# Side-chain chemistry at an antibody interface with a Mycolicibacterium transcriptional regulator

This site on a Mycolicibacterium transcriptional regulator poses a problem of mixed chemistry. A binder must accommodate arginines, neighbouring acids and cysteine-bearing loops on one surface, offsetting the water it strips from charged groups and exposed backbone. All structures and binding outcomes described here are computed, not measured.

Target sequence: MSHRFQGRCRYCDESFTVSQGDGVFFHLLHCDRCGEAKPIGFEELGELHLRYLESLPNGHCLLDAHRDAYVRVHIAVEPVSTADYRAGVHALAGECGCGGRFRFDAPPRCPVCRSTRITLAQGSGNQSM

Starting antibody Fv: VH: EVQLVQSGAEVKKPGESLKISCKGSGYTSTDGSIHWVRQAPGQRLEWMGSIDLEDSDPAYNQKFKDRFVFSLDTSVSTAYLQISSLKAEDTAVYYCARGRDKDKEYWGQGTTVTVSS VL: DIQMTQSPSSVSASVGDRVTITCSASQGNGLGLNWYQQKPGKAPKLLIYHASSLGSGVPSRFSGSGSGTDFTLTISSLQPEDFATYYCQYLYEDTRTFGGGTKLEIK

Predicted structure:
């Protein structure tokens, strides 16, 4: 679930909103150079995301065991390892305009000085989709 | 209005220690930092590091992590810079500054330190 | 380490002139470039933050521009009180680096 936090940079004292965590329909990645956040939608990932769900014990979780079982019987996709899935997501996410790459393991950064040394407090914002 | 008032000029010999104070008044927020900046005679300004006003956690410029210690006494709204094992090259004006609050920064008046035999 | 190159190191100008001062960083992609004015015996005064935002009480004849590694301070029409030394300061990751300064003198 994606959350918005109030962040403060420990080096330049700038305050800003930070988004972290996946949304209901997307992964949230950050640029490893500038910290820009990029949502990568599950629909955008297409078959790759279906292959990932197939690799999980209850990955097609449709809140209905009958519908989940129907999907497993009628969608013939080869599962994918977590490592290969993440590599595919990184490839789709591509490069940032600043020259960095969007990655799962990149932290958010101060939008002014790009420091990763940030103090966070949970904000009052709404959940992202 | 926010003010930062620093302790007076110091004349020291090599090997001695000193402690510069930076007393703040007129602000109530505990978020942000106090920064220390050095300017040797005829030289550029040098950022030494900062100390966080909420948790007293210092951050040092790598050049200044050895003999320089930042501290706070929140009961008297005062930040301190302690310099040990003074050297002649420590001769400078030392400034404290409050990190930017919107569009304004607040600076102390500077403390002149002279280290000579 | 960030190396800041500030140019020119000094400039002589007359009241009413337009003056341009530049700073280049050896690396970085931040927006945290400050400009300071310093008069003899005084602490620096913030003129510009975030590369182009005016500090409190700073006259509109001062303006800043640039991003990434190349930044400019412009004084559109010099006034007598503008003769001072000017410094840039780049905030990038866990450091703040001042430029070498530009001494602006009356001629």
């Amino acid at each position: 679930m994606s959350h918005r936090f109030q962040g403060r940079c420990r080096y330049c004292d700038e305050s800003f909103t930070v988004s972290q965590g996946d949304g209901v329909f997307f992964h949230l990645l950050h640029c490893d150079r500038c910290g820009e956040a990029k949502p990568i939608g599950f629909e955008e990932l297409g078959e790759l995301h279906l292959r990932y769900l197939e690799s999980l014990p209850n990955g097609h979780c449709l809140l209905d065991a009958h519908r989940d079982a129907y999907v497993r019987v009628h969608i013939a996709v080869e599962p994918v390892s977590t490592a290969d899935y993440r590599a595919g997501v990184h490839a789709l996410a591509g490069e940032c305009g600043c020259g960095g790459r969007f990655r799962f393991d990149a932290p958010p950064r101060c939008p002014v000085c790009r420091s990763t040394r940030i103090t966070l407090a949970q904000g009052s914002g709404n959940q992202s989709m | 209005e926010v003010q930062l008032v620093q302790s007076g000029a110091e004349v020291k010999k090599p090997g001695e220690s000193l402690k510069i104070s930076c007393k703040g008044s007129g602000y109530t927020s505990t978020d942000g930092s106090i920064h220390w900046v050095r300017q040797a005679p005829g030289q550029r300004l040098e950022w030494m590091g900062s100390i966080d006003l909420e948790d007293s956690d210092p951050a040092y410029n790598q050049k200044f992590k050895d003999r320089f210690v930042f501290s706070l006494d929140t009961s008297v709204s005062t930040a301190y810079l302690q310099i040990s094992s003074l050297k002649a090259e420590d001769t400078a004006v030392y400034y404290c500054a409050r990190g930017r609050d919107k569009d304004k920064e607040y600076w102390g008046q500077g403390t002149t330190v002279t280290v000579s035999s | 380490d960030i190396q800041m190159t500030q140019s020119p190191s000094s400039v002589s100008a007359s009241v009413g002139d337009r003056v341009t001062i530049t700073c280049s960083a050896s690396q970085g992609n931040g927006l945290g470039l400050n400009w300071y004015q310093q008069k003899p015996g005084k602490a620096p005064k913030l003129l510009i933050y975030h590369a182009s935002s005016l500090g409190s009480g700073v006259p509109s004849r001062f303006s800043g521009s640039g991003s990434g590694t190349d930044f400019t301070l412009t004084i559109s029409s010099l006034q007598p009180e503008d003769f001072a030394t000017y410094y840039c300061q780049y905030l990038y990751e866990d450091t703040r680096t001042f430029g070498g300064g530009t001494k602006l003198e009356i001629k």

Binder residues carry H: (heavy chain) or L: (light chain) and are numbered sequentially along each chain, not by an antibody scheme. Unprefixed residues belong to the target. Each variant is compared with the parent sequence, the best design up to that point.

## The cysteine loops and the Arg8 edge

The first mutation, L:Leu91 to His, replaces a side chain resting against Cys12. The variant is a poorer predicted binder. Histidine only grazes Cys12 and Cys113, and H:His35 loses its hydrogen bond to Asp13. A rigid, polar ring probably fits here less well than leucine.

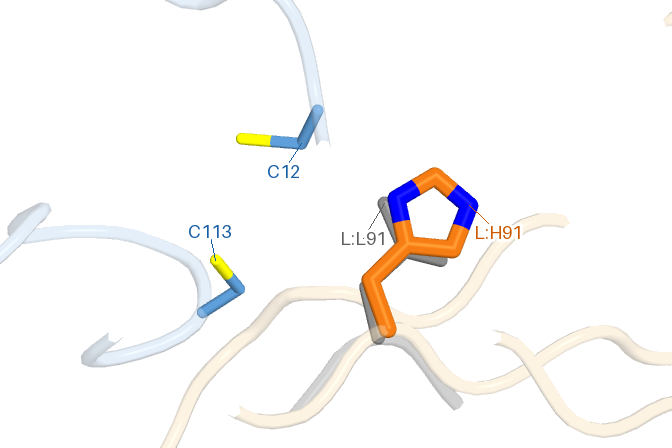
L:Leu91 to His beside Cys12 and Cys113, with the old side chain gray, the new one orange and target residues blue. Throughout, dashed lines are the polar contacts of just the one model drawn; only those that persist from model to model count as bonds in the text.

H:Glu54, in marginal contact with Arg8, is changed to Ser. This gives a better predicted binder and becomes the parent sequence. Serine is equally peripheral, but H:Asp52 now lies against Arg10. Removing one carboxylate from an acid-crowded CDR-H2 may help the others settle.

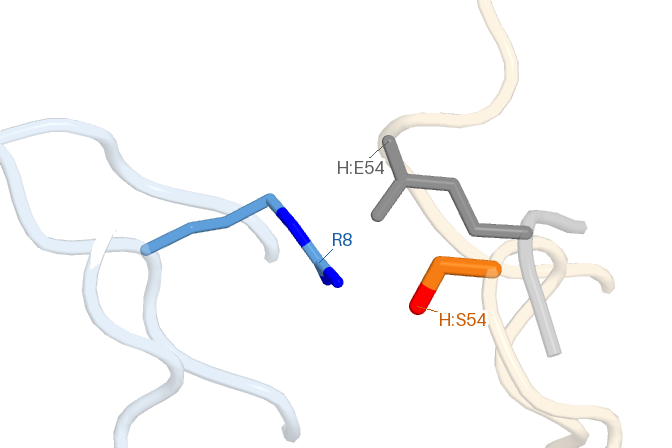
H:Glu54 to Ser near Arg8.

L:Asn29 to Tyr alters a residue that touches Arg33 and hydrogen-bonds to Arg114 through its backbone. Predicted binding is about the same, so asparagine stays. The ring meets Cys34, Cys98 and Arg114, perhaps repaying the lost hydrogen bond with packing.

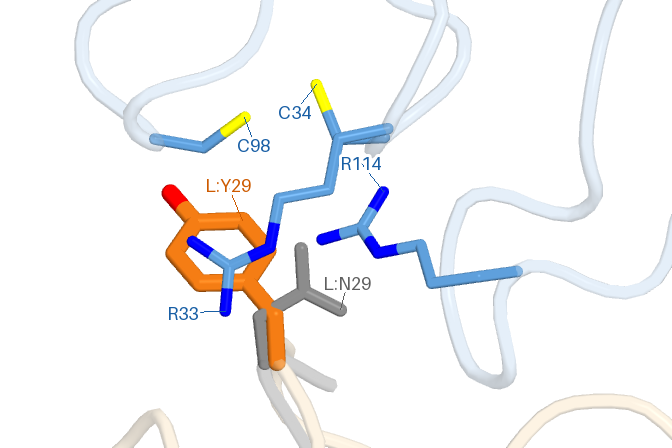
L:Asn29 to Tyr with Arg33, Cys34, Cys98 and Arg114.

H:Asp31 to Asn neutralizes a side chain that brushes Arg8. The variant is a comparable predicted binder and is not retained. Asparagine sits more fully against Arg8, suggesting that charge is dispensable here.

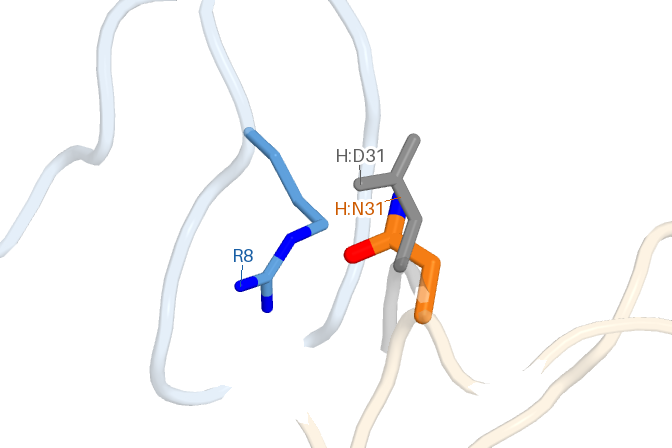
H:Asp31 to Asn beside Arg8.

## Around Tyr11 and Asp13

H:Ser33 to Thr is paired with L:Arg96 to Leu. The serine hydrogen-bonds to Asp13, and the arginine to the Tyr11 backbone. The result is a better predicted binder, and both mutations are carried forward. Threonine keeps the Asp13 bond, adds another through its own backbone and reaches the Arg10 backbone. Leucine lies against Tyr11, while H:His35 switches from Asp13 to the Tyr11 backbone. Either firmer hydrogen bonding or a more nonpolar setting for Tyr11 could be responsible.

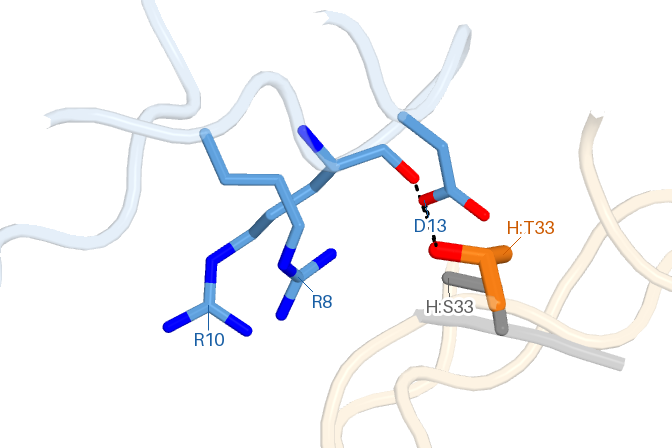
H:Ser33 to Thr with Arg8, Arg10 and Asp13.

H:Gly32 to Tyr adds a ring where glycine skims Arg8 and Asp13. A poorer predicted binder results. Tyrosine makes only glancing contact with Arg8, and H:Asp31 exchanges a salt bridge to that arginine, present in this parent, for a backbone hydrogen bond. Despite new bonds elsewhere, the loop may need glycine's small size or flexibility.

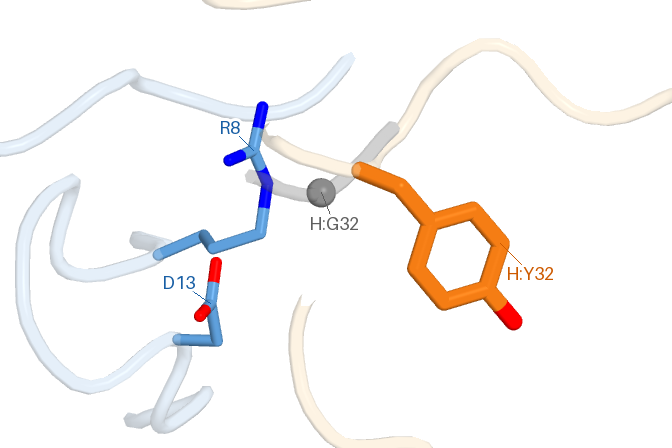
H:Gly32 to Tyr near Arg8 and Asp13.

The next variant combines H:Thr33 to Ile, L:Leu31 to Phe and L:Leu91 to Phe. In the parent these respectively bond to Arg10 and Asp13, pair backbones with Val112, and touch Cys12. It is a far poorer predicted binder, with no reliable placement on the target. Loss of the hydroxyl and crowding by the rings are plausible but inseparable causes.

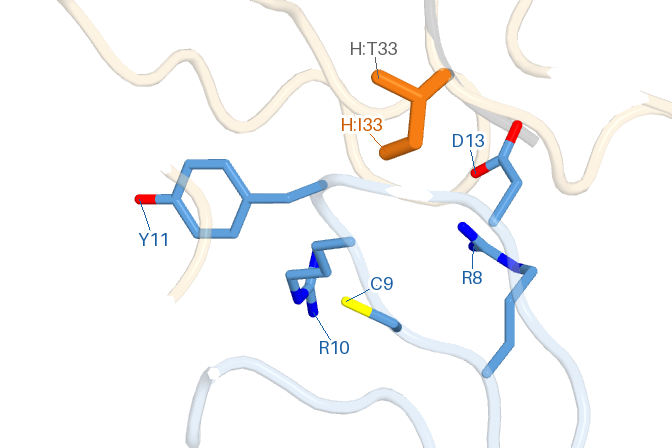
H:Thr33 to Ile, with the variant laid onto the earlier design's pose beside Arg8, Cys9, Arg10, Tyr11 and Asp13.

L:Tyr92 to Met and L:Leu96 to Arg change residues lying against Arg114 and Tyr11, respectively. The variant is neither a better nor a poorer predicted binder, and the parent stands. Methionine still covers Arg114, and arginine regains the Tyr11 backbone, while H:His35 leaves Tyr11 and H:Thr33 loses its Arg10 bond. This hints that leucine is not essential at L:96, although methionine could be compensating.

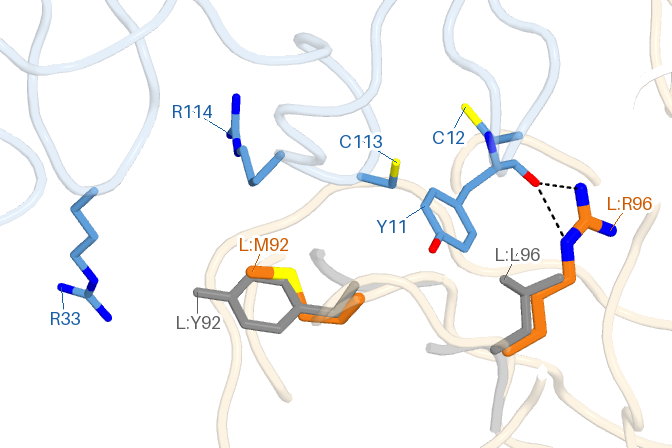
L:Tyr92 to Met and L:Leu96 to Arg with Tyr11, Cys12, Arg33, Cys113 and Arg114.

## The Val112 loop and the acidic strand

H:Ser56 to Gly, H:Pro58 to Thr and L:Gly30 to Ser are made together. The serine has no persistent target contact, the proline grazes Arg117, and the glycine skims Val112 and Arg114. This variant is a better predicted binder and becomes the parent sequence. L:Ser30 hydrogen-bonds to the Val112 backbone as L:Gly32 lets go of it, while the mutated heavy-chain residues remain peripheral. New bonds join H:Ser54 to Arg8, H:Gly99 to Asp13 and L:Glu93 to Ser115. The gain may reflect a general reseating and cannot be assigned to one mutation.

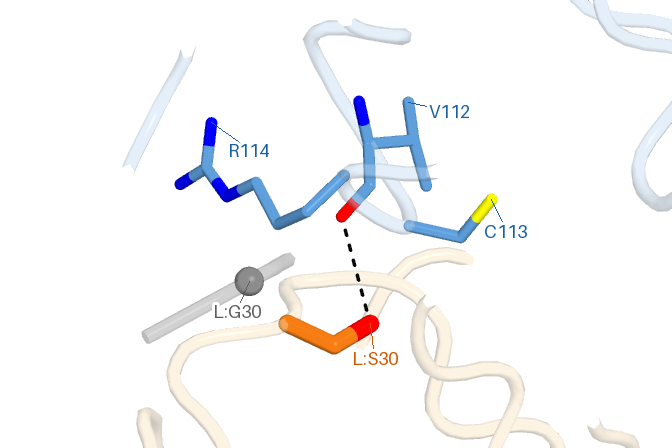
L:Gly30 to Ser with Val112, Cys113 and Arg114.

H:Gly32 to Tyr, H:Thr33 to Ser and L:Ser30 to Asn affect a light touch on Arg8 and Asp13, bonds to Arg8, Arg10 and Asp13, and the Val112 bond, respectively. Together they give a poorer predicted binder. Tyrosine meets Asp13, but H:Ser33 lacks threonine's side-chain bonds to Arg8 and Asp13. Asparagine touches Val112 and Arg114 without bonding, and the L:Glu93 salt bridge to Arg109 disappears. Any of these losses could contribute.

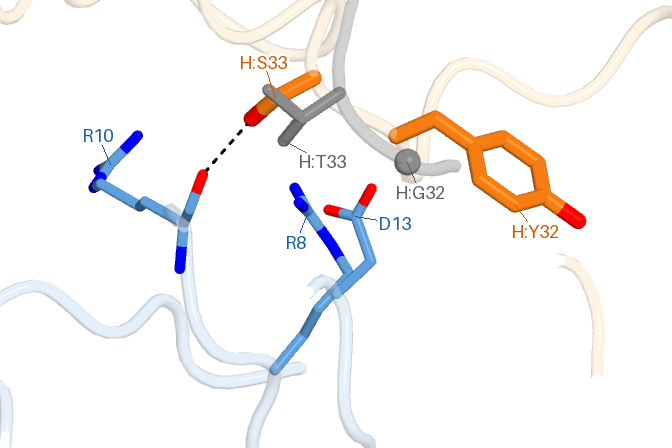
H:Thr33 to Ser and H:Gly32 to Tyr with Arg8, Arg10 and Asp13.

H:Gly32 to Asp introduces an acid where glycine lightly contacts Arg8 and Asp13. The variant is a far poorer predicted binder. Aspartate finds no lasting partner, and adjacent H:Thr33 loses bonds to Arg8, Arg10 and Asp13. As with tyrosine, a side chain probably disturbs the loop, here perhaps compounded by repulsion from Asp13.

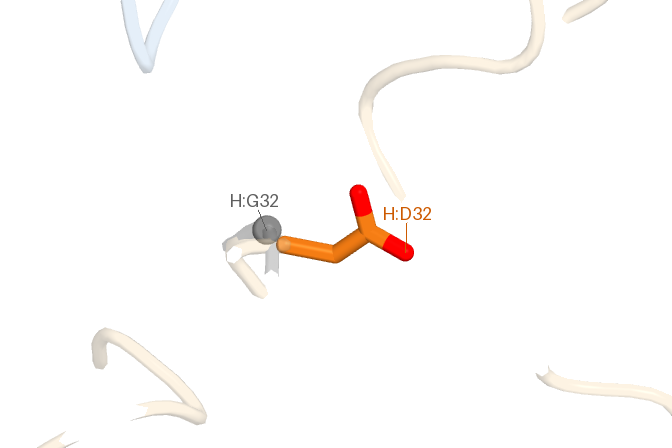
H:Gly32 to Asp, with the old binder laid onto the new pose and no target residue close enough to draw.

Another variant carries L:Gly32 to Ile, L:His50 to Arg and L:Glu93 to Tyr. The glycine borders Val112, the histidine touches it and bonds to Glu14, and the glutamate engages Arg109, Cys113, Arg114 and Ser115. This is a much poorer predicted binder. Isoleucine contacts Cys12, Val112 and Cys113, and arginine forms a salt bridge with Glu14 while H:Arg100 loses its own. Tyrosine reaches the Arg33 backbone but cannot pair charges with Arg109. The added bulk apparently displaces more useful interactions than it creates.

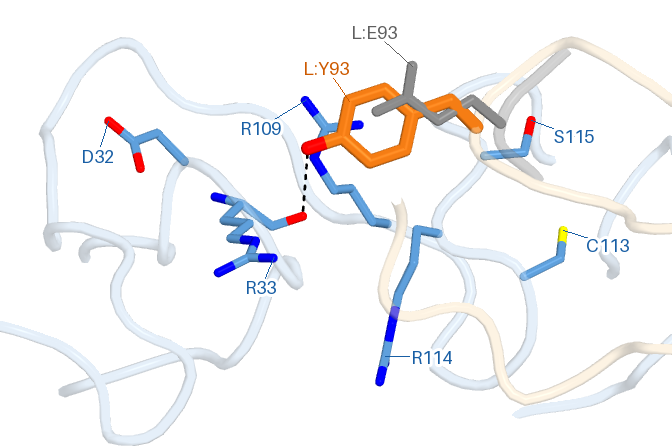
L:Glu93 to Tyr with Asp32, Arg33, Arg109, Cys113, Arg114 and Ser115.

L:Ser30 to Glu replaces the hydroxyl bonded to the Val112 backbone. The outcome is a poorer predicted binder. Glutamate makes no sustained contact, L:Leu31 loses its backbone pairing with Val112, and L:Asn29 shifts there from Arg33 and Arg114. A long, charged side chain seems ill suited to this close approach.

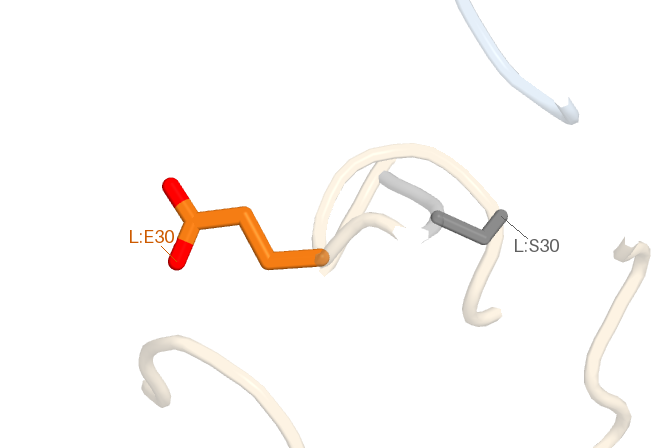
L:Ser30 to Glu, with the old binder laid onto the new pose and no target residue near enough to show.

L:His50, which bonds to Glu14 and touches Val112, is mutated to Phe. This yields a poorer predicted binder. Phenylalanine lies against Cys12, Glu14 and Val112 but cannot hydrogen-bond, so it probably covers the carboxylate without compensating it.

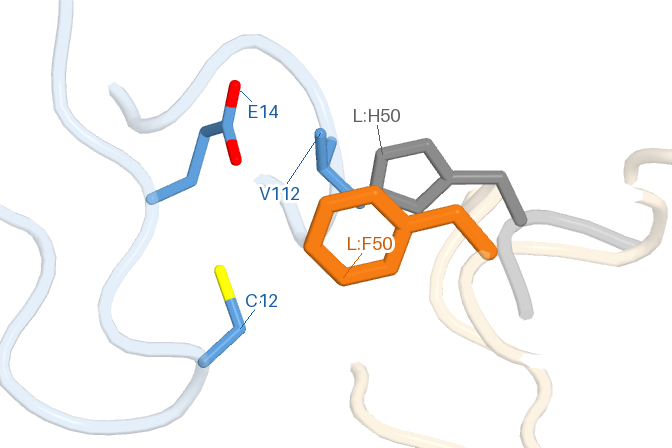
L:His50 to Phe with Cys12, Glu14 and Val112.

## The arginine rim and the Tyr11–Glu14 stretch

H:Ser54 to Thr, L:Asn29 to Arg and L:Glu93 to Gln alter, respectively, a bond to Arg8, contacts with Arg33 and Arg114, and a network including the Arg109 salt bridge. The combination is a poorer predicted binder. Threonine and arginine only brush the target. Glutamine retains Cys113 and Arg114 but loses Arg109 and Ser115. A more positive binder plausibly suits this basic rim less well, though no mutation is isolated.

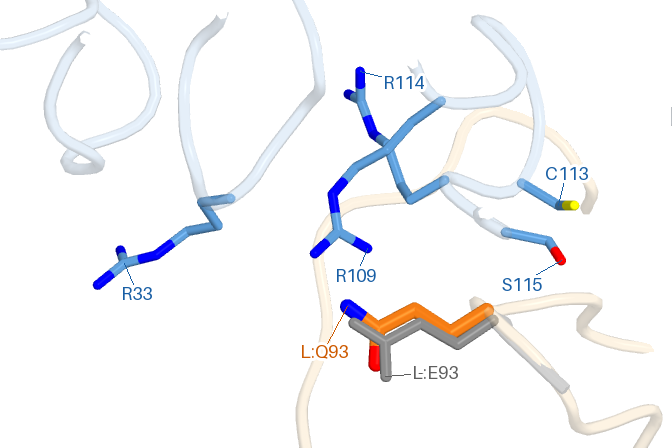
L:Glu93 to Gln with Arg33, Arg109, Cys113, Arg114 and Ser115.

H:His35 to Tyr and L:Asn29 to Gln enlarge residues that engage Tyr11 and the Arg33–Arg114 pair, respectively. The variant is a poorer predicted binder. Tyrosine preserves the Tyr11 contacts, whereas glutamine keeps only the backbone bond to Arg114. Bonds from H:Gly99 to Asp13 and L:Glu93 to Ser115 also vanish, suggesting that the extra length shifts the fit.

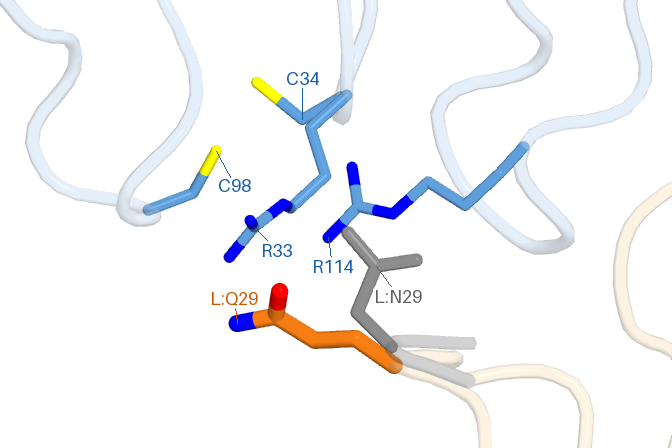
L:Asn29 to Gln with Arg33, Cys34, Cys98 and Arg114.

H:Gly99 to Glu and L:Leu91 to Met change a residue whose backbone bonds to Asp13 and one that touches Cys12. They produce a poorer predicted binder. Methionine maintains the Cys12 contact, but glutamate forms no Asp13 bond, and both H:Arg100 and L:His50 lose their bonds to Glu14. Repulsion beside the target's acids is a likely, though unisolated, cause.

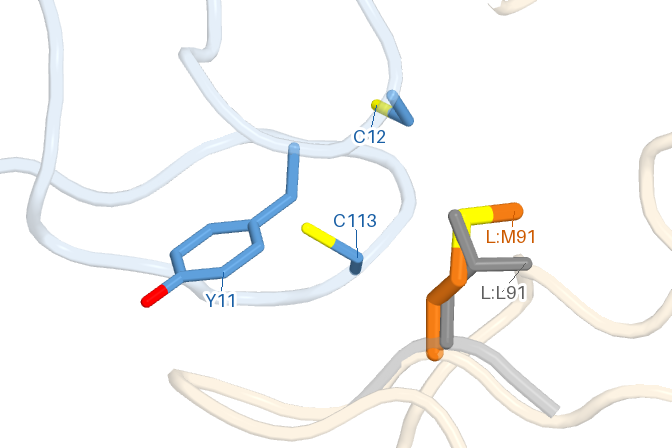
L:Leu91 to Met with Tyr11, Cys12 and Cys113.

## The whole interface

The best design carries H:Ser33 to Thr, H:Glu54 to Ser, H:Ser56 to Gly, H:Pro58 to Thr, L:Gly30 to Ser and L:Arg96 to Leu. It is a far better predicted binder than the start, with a modelled interface of moderate confidence.

Final sequence: VH: EVQLVQSGAEVKKPGESLKISCKGSGYTSTDGTIHWVRQAPGQRLEWMGSIDLSDGDTAYNQKFKDRFVFSLDTSVSTAYLQISSLKAEDTAVYYCARGRDKDKEYWGQGTTVTVSS VL: DIQMTQSPSSVSASVGDRVTITCSASQGNSLGLNWYQQKPGKAPKLLIYHASSLGSGVPSRFSGSGSGTDFTLTISSLQPEDFATYYCQYLYEDTLTFGGGTKLEIK

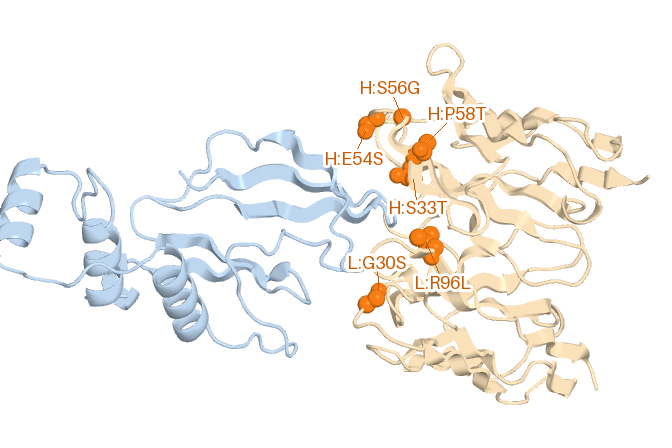
The final complex, with the target pale blue, the binder pale orange and side chains that differ from the start as orange spheres.

The predictions favor carboxylates at H:52, H:55 and H:57 facing Arg8, Arg10 and Arg117, and at L:93 facing Arg109. Glu14 is served by H:Arg100 and a hydrogen-bonding ring at L:50. Small hydroxyl residues suit H:33, H:54 and L:30, while backbone bonds from H:Gly99, L:Leu31 and L:Glu93 hold Asp13, Val112 and Cys113. Tyr11 nests among H:His35, H:Trp47, H:Ala59 and L:Leu96, and Cys12 prefers leucine to histidine at L:91.

The predictions argue against replacing H:Gly32, adding acids beside Asp13 and Glu14 or at L:30, and trading a buried hydrogen bond or salt bridge for extra bulk.